The target is a xylose isomerase-like TIM barrel domain-containing protein from Rhodobacterales.

Target sequence: MNFTHNFSANTGYLWKELSFIDRLAIAKKYGFESLEFHDEPHYENLTELQSILSKLELPVNGMNVRMGETFGCAALSEYNEKYLNDINDAVEIATALNIPAIHVMSGITNAGDANETFISSLNYALENSTQIILIEPVCNEQLPGYFLKTIEQAAGILKTINHPRLKILFDCYHVYKESENLMDAFAKHVSNIGHIQISAAENRAEPHPGLLNYSKILPQMEALGYKGAFGCEYRPHTTTEDGLAWRDNFRRDTR

Starting minibinder: MTEEELERLIEELERAVAEFLAGRRSRESVQAMKAEVVGSILSSPSEELRRRFFRLQRVMKFH

The predicted pose of the binder on its target:
Amino acid sequence: MNFTHNFSANTGYLWKELSFIDRLAIAKKYGFESLEFHDEPHYENLTELQSILSKLELPVNGMNVRMGETFGCAALSEYNEKYLNDINDAVEIATALNIPAIHVMSGITNAGDANETFISSLNYALENSTQIILIEPVCNEQLPGYFLKTIEQAAGILKTINHPRLKILFDCYHVYKESENLMDAFAKHVSNIGHIQISAAENRAEPHPGLLNYSKILPQMEALGYKGAFGCEYRPHTTTEDGLAWRDNFRRDTR
Amino acid sequence: MTEEELERLIEELERAVAEFLAGRRSRESVQAMKAEVVGSILSSPSEELRRRFFRLQRVMKFH
Repeated sequence: MNFTHNFSANTGYLWKELSFIDRLAIAKKYGFESLEFHDEPHYENLTELQSILSKLELPVNGMNVRMGETFGCAALSEYNEKYLNDINDAVEIATALNIPAIHVMSGITNAGDANETFISSLNYALENSTQIILIEPVCNEQLPGYFLKTIEQAAGILKTINHPRLKILFDCYHVYKESENLMDAFAKHVSNIGHIQISAAENRAEPHPGLLNYSKILPQMEALGYKGAFGCEYRPHTTTEDGLAWRDNFRRDTR
Repeated sequence: MTEEELERLIEELERAVAEFLAGRRSRESVQAMKAEVVGSILSSPSEELRRRFFRLQRVMKFH
């Protein structure tokens, strides 16, 4: 059954009551066209995970570097050795699993050297990988103290580094909370966007219906040039399965 | 802000998270409390207070 958009199932949010491995098959069963991970792959047997993903034939769009207790550490200079290990591990996993993108999390910090540290960490990641490197502005309301807060901040870092594989993870919830106008922010930065995530603006639950009208927004994003998946990173109101009806608004007319 | 005052705010935040987990407090209310203290926590020399705060951040993120 086909949707008008490629929806990827975010394993960090969907089917959290199941083991990570069990989330993979159930996402395919319920018609997701792709997967996206948080840091779950770091805690699995890589050979077994590779075998499972190969049999499912469901693309995985991206994964995170280990989150740890600081929500990433790329901006934390006291954690540099840990960061180097974390990114090298993520590159190994992503390469083995054919995952094209790695999300590098900045961490929670207000240190004066955080920006320089983050840039140095991102340059290391780009120099030691072939994957797209994603950075995500995360709104203060959801993660107080997270270093990378706004899309304008992220865009400034991209401009400074100026590398074709450094891209923005555009989470509509976070950008909406920190911007005056979501679609103006999107249009301004669309060439720099490597992945998009969706959820309801009111409560970060099922994307539709709500204040963010994704029936209008998603076609507009595609018309402006975005070709990728839309990551379903939301907190289900009840079970994941019971909440999937929102996707009916996005079905192709195939009677 | 003194370390004693900061510790009292962390204790209040810990209680607020417990209330949230019990369904008696909104997520929004807890997140506002976290935002009030995060700057002071990051500047605090107390590793214990930072550890307690980051634990609460993880609870809210994953619940």

All structures and binding effects described here are computed predictions, and none has been measured.

## Mutant 1: A35->L

A35->L is likely an improvement. On the binder's second helix, alanine rests against target P144, while leucine reaches target N140 as well. The larger nonpolar side chain probably covers this loop better, although binder V38 and Q57 lose touch with target G145 and I108, respectively. This mutant becomes the template, the best design so far, on which further replacements are made.

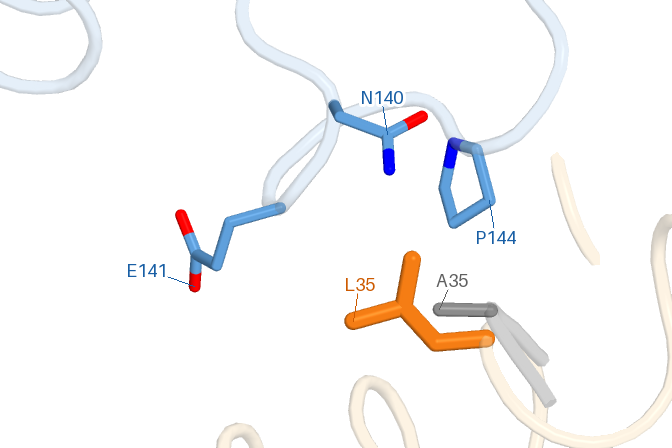
A35->L beside target N140, E141 and P144, with the old side chain gray, the new one orange and target residues blue. These views use one predicted model apiece and draw its polar contacts as dashes; a bond that most other predictions lack is treated as absent in the text.

## Mutant 2: F62->T

In the presence of F62->T, predicted binding is diminished. At the end of helix 3, F62 lies against target M67 and hydrogen-bonds through its backbone to target K16. Threonine only grazes K16, suggesting that the large ring helps hold that backbone in place. The template keeps F62.

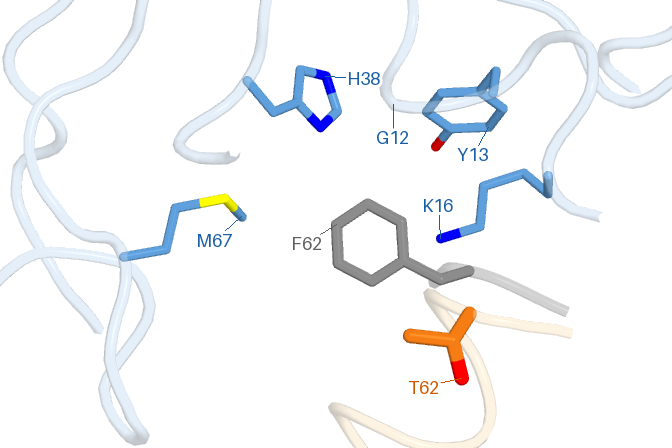
F62->T with target Y13, K16 and M67.

## Mutant 3: V38->I + R51->H + Q57->M

The binder is modified through V38->I + R51->H + Q57->M, and its predicted affinity falls. I38 adds contact with target G145, and H51 hydrogen-bonds to target E69. Methionine at 57 still touches target F71 and L143 and adds I108, but lacks glutamine's hydrogen bond to the P144 backbone. That loss may outweigh the gains, though the three effects cannot be separated. None is kept.

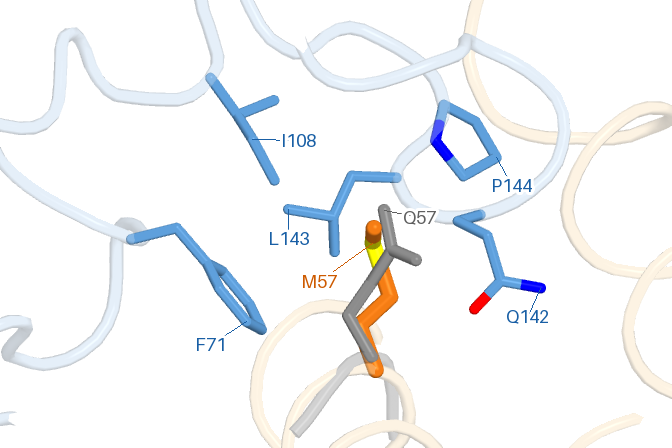
Q57->M with target F71, I108, L143 and P144.

## Mutant 4: M60->R + K61->L

Once M60->R + K61->L is made, the modelled interaction is severely undermined. Neither new helix 3 residue holds a stable contact, whereas K61 lay against target F71 and M60 brushed target R235. Binder F62 also loses its bond to target K16. Repulsion between R60 and target R235 may contribute, but neither replacement is tested alone. The template stands.

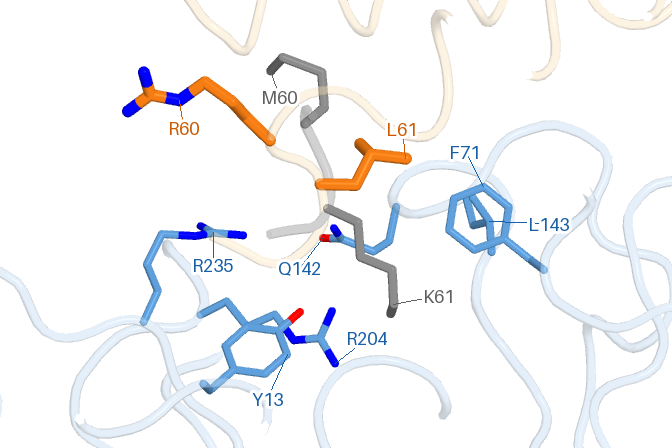
M60->R + K61->L near target Y13, F71 and R235.

## Mutant 5: Q31->Y

Q31->Y is likely a setback. From helix 2, glutamine hydrogen-bonds to the backbone of target E141 and Q142. Tyrosine lies against both and bonds to target Q142 and R235, and further bonds appear elsewhere. These apparently do not make up for the amide's fit to the loop backbone, so Q31 stays.

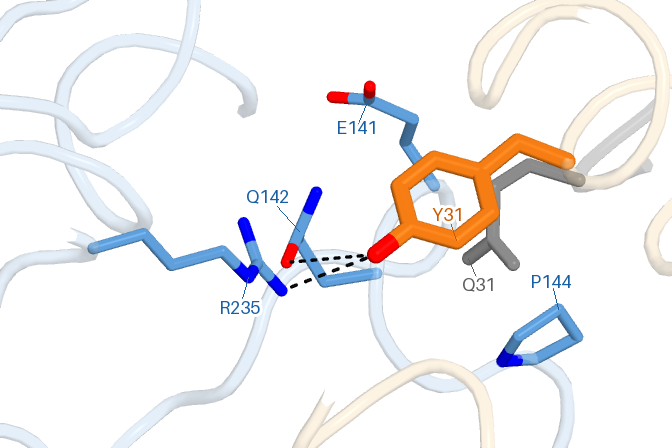
Q31->Y with target E141, Q142 and R235.

## Mutant 6: L35->A + Q57->M + M60->L

With L35->A + Q57->M + M60->L present, predicted binding is greatly diminished. The binder cannot be placed reliably on the target, so its new contacts are unknown. Removing both the leucine over target P144 and the glutamine bonded to its backbone may loosen the hold on that loop, though M60->L could also matter. The template is unchanged.

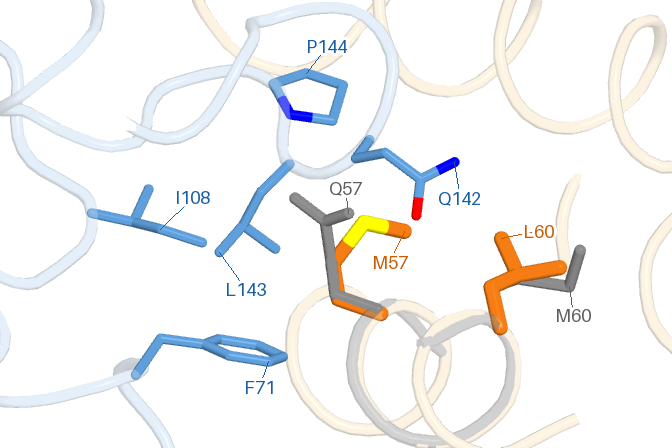
Q57->M + M60->L with target F71, L143 and P144.

## Mutant 7: Q31->K

Q31->K alters the binder, and its expected affinity falls. Lysine forms a salt bridge with target E141 and a hydrogen bond to target Y173, but gives up glutamine's two backbone bonds. Binder E28 also ends up near the like-charged E141. A charge pair seems a poor trade for those bonds, and the template retains Q31.

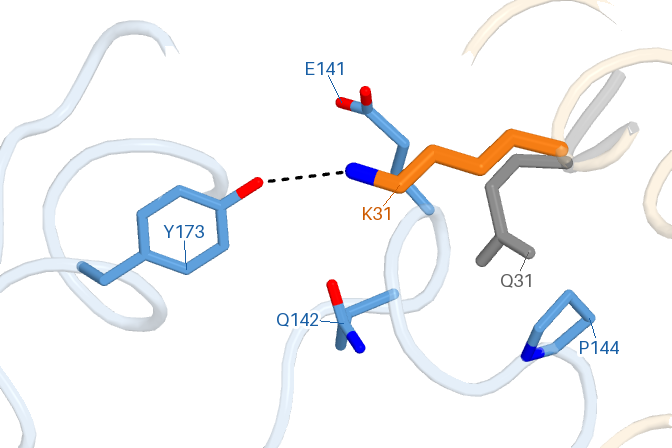
Q31->K with target E141, Q142 and Y173.

## Mutant 8: R27->K + L35->A + Q57->M

Once R27->K + L35->A + Q57->M is introduced, the predicted interaction is much weaker, and no dependable binding arrangement emerges. Lysine preserves the positive charge that R27 holds near target R235. The other two replacements are shared with mutant 6, which casts suspicion on that pair without isolating either. All three are discarded.

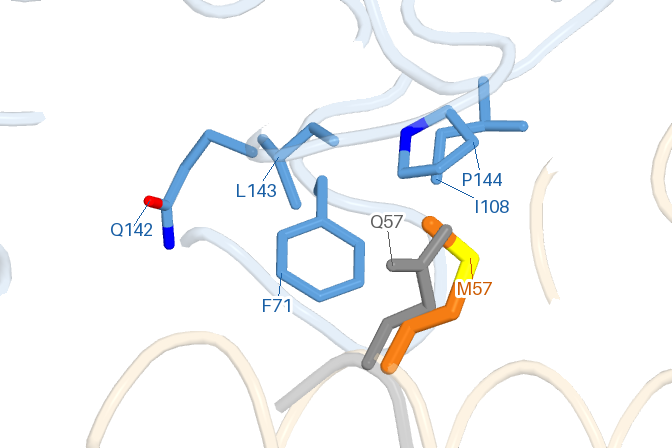
Q57->M beside target F71, I108, L143 and P144.

## Mutant 9: Q57->L

Q57->L is likely a step backward. Leucine sits against target F71, L143 and P144, but its side chain cannot hydrogen-bond to the P144 backbone. The bonds from binder Q31 to target Q142 and binder F62 to target K16 also disappear, while others form. This largely nonpolar site seems to want a polar tip, and Q57 remains.

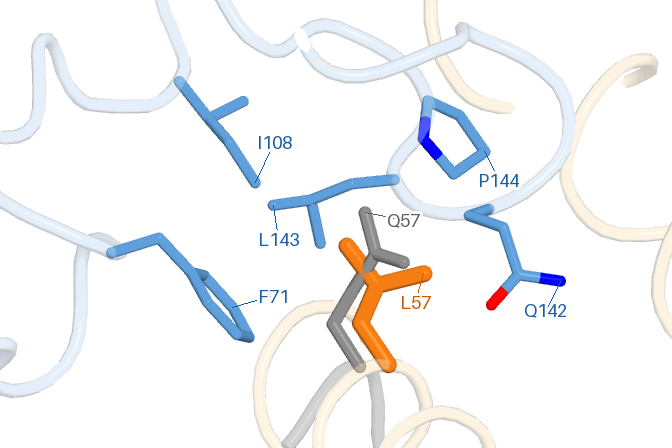
Q57->L with target F71, L143 and P144.

## Mutant 10: F54->I + R58->H

In the presence of F54->I + R58->H, predicted binding is enhanced. On helix 3, isoleucine keeps phenylalanine's contact with target I108 and trades E69 and T70 for F71. Histidine retains arginine's contact with target F71 and bond to the G68 backbone, adding a bond to the E69 backbone and contact with M67. Binder S43 also gains a bond to target N110. The extra bonds may explain the gain, but neither replacement can be credited alone. Both enter the template.

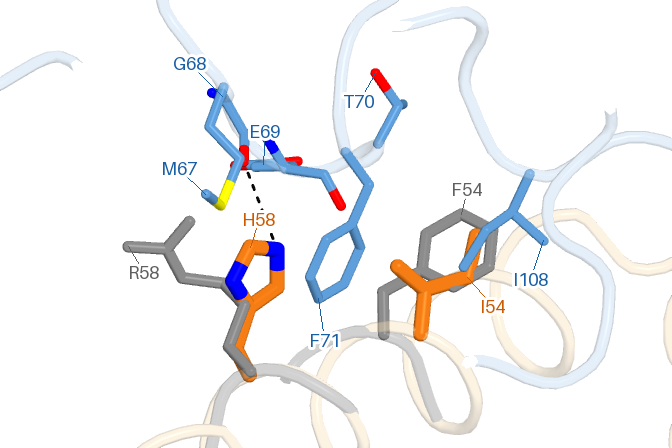
F54->I + R58->H with target M67, G68, E69, F71 and I108.

## Mutant 11: F53->W + I54->F

The binder is changed through F53->W + I54->F, and its computed affinity falls sharply. Tryptophan presses on target P144, which F53 hardly reached, and F54 again covers target E69, T70 and I108. Meanwhile, binder Q57 loses its bond to the P144 backbone and its contact with target L143. The bulky tryptophan may crowd Q57, one helical turn away, although it is not tested alone. The pair is dropped.

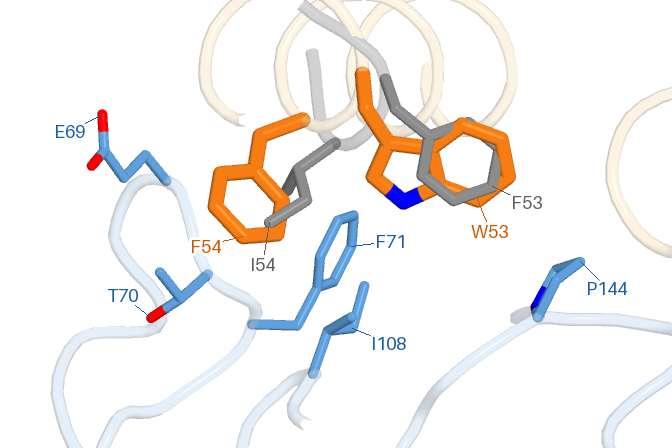
F53->W + I54->F with target E69, T70, I108 and P144.

## Mutant 12: S43->Q

Once S43->Q is made, the modelled interaction is weakened. Serine, at the end of helix 2, hydrogen-bonds to target N110, whereas glutamine merely skims it, and neighboring binder L42 loses contact with target T109. Glutamine may be too long to position its amide for this bond. The template keeps serine.

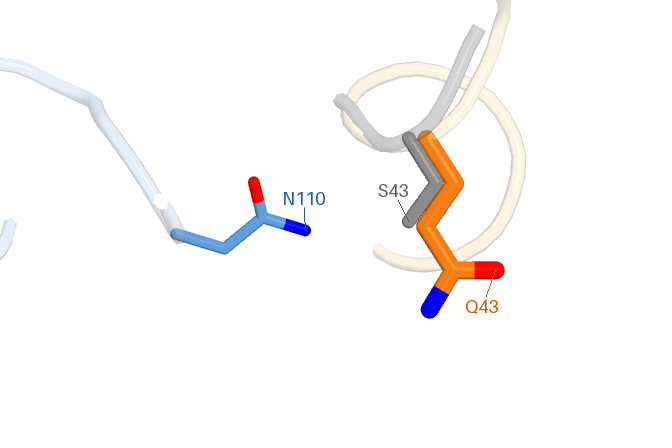
S43->Q beside target N110.

## Mutant 13: Q31->M

Q31->M is likely a major setback. Methionine is close to glutamine in size, but loses the bonds to the backbone of target E141 and Q142 and scarcely meets either residue. Unlike tyrosine and lysine, it offers no substitute polar contacts, which may explain the large penalty. Q31 is retained.

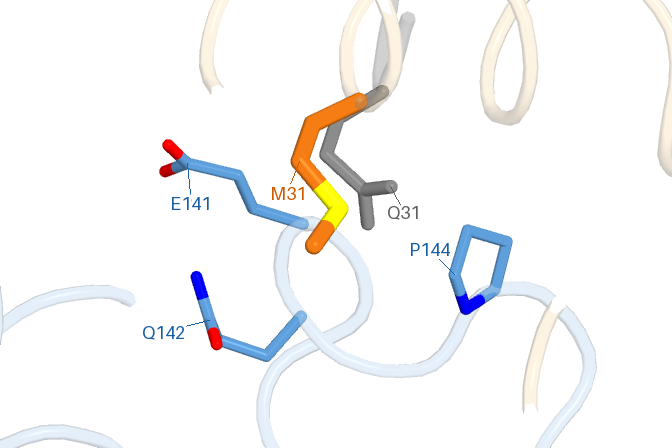
Q31->M with target E141, Q142 and P144.

## Mutant 14: L35->H

With L35->H in place, predicted binding is reduced. Histidine touches target N140 and P144 as leucine does, and even adds a hydrogen bond to N140, so the contacts do not explain the result. One possibility is the cost of stripping water from a polar ring. Leucine stays.

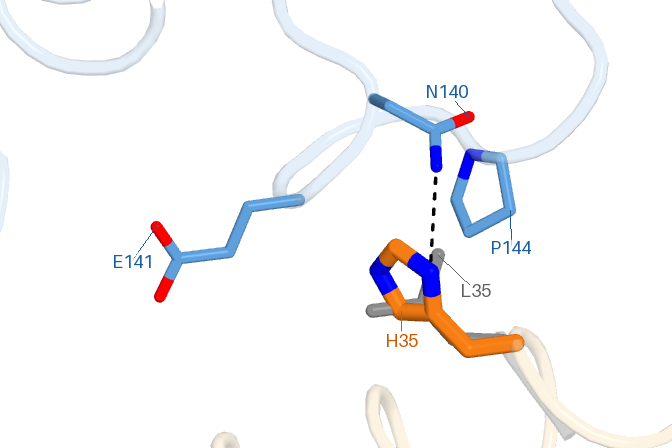
L35->H with target N140, E141 and P144.

## Mutant 15: S43->N + I54->F + K61->V

The binder is modified through S43->N + I54->F + K61->V, and its predicted affinity rises. Asparagine preserves the bond to target N110, and F54 regains target E69 and T70. Where K61 touched target M67, valine rests on F71, and its backbone bonds to target Y13 and R235. Elsewhere, binder R51 forms a salt bridge with target E69, binder K34 bonds to the target Q142 backbone, and binder F62 recovers its bond to target K16.

Helix 3 may be better seated, though the credit cannot be divided among the replacements. All three enter the template.

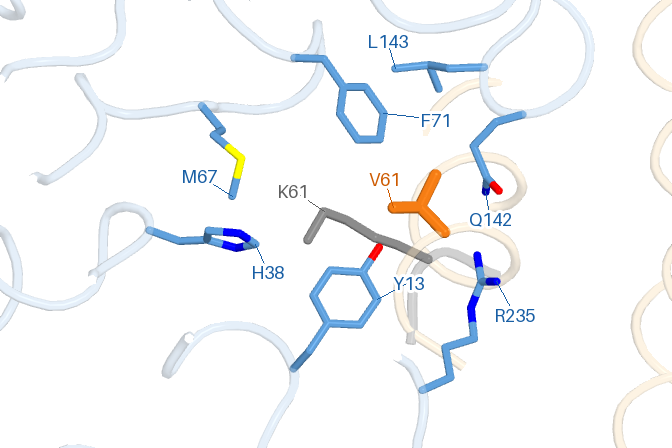
K61->V with target Y13, M67, F71 and R235.

## Mutant 16: Q57->L

Once Q57->L is made on this newer template, the predicted interaction is again undermined. Leucine touches target F71, L143 and P144 but forfeits the backbone bond, and binder Q31 loses its bonds to both target E141 and Q142. Q57 may therefore help align the binder along the whole loop. The template keeps it.

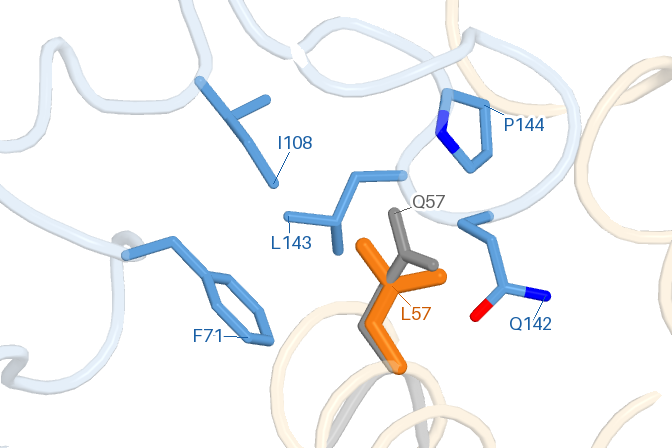
Q57->L beside target F71, Q142, L143 and P144.

## The best design

Mutant 15 is the best overall, and is predicted to bind far better than the starting design. It carries A35->L + S43->N + R58->H + K61->V, with position 54 back at phenylalanine.

Final sequence: MTEEELERLIEELERAVAEFLAGRRSRESVQAMKLEVVGSILNSPSEELRRRFFRLQHVMVFH

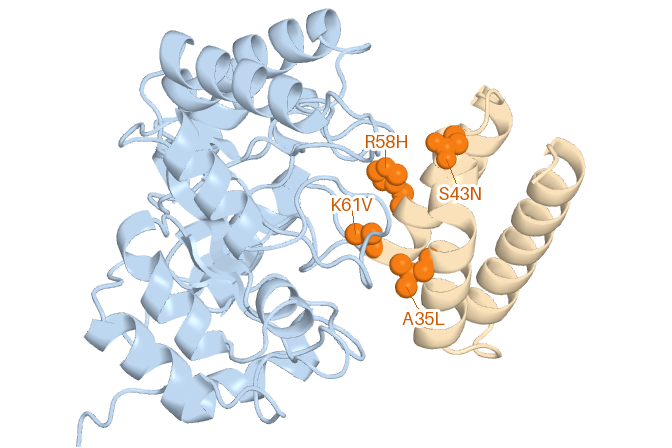
The final complex, with the target pale blue, the binder pale orange and side chains that differ from the start as orange spheres.

## What this target wants

The predictions favor a binder that grips the target's N140 to P144 loop with both hydrogen bonds and nonpolar cover. Glutamines at binder positions 31 and 57 bond to the loop's backbone, helped by K34, while L35 and V38 cover the proline.

Along target M67 to F71, the favored combination is binder R51 for a salt bridge, H58 for bonds to the backbone, a hydrophobic residue at 54 and a compact valine at 61. The aromatic binder F62 rests on target Y13, M67 and F71. At target I108 to N110, binder L42 supplies nonpolar contact, and position 43 suits a short hydrogen-bonding side chain such as serine or asparagine.

The predictions disfavor replacing either glutamine, even when the substitute makes attractive new contacts. They also disfavor alanine or histidine at 35, glutamine at 43 and threonine at 62. Tryptophan at 53, arginine at 60 and leucine at 61 deserve caution, though each is seen only alongside another replacement.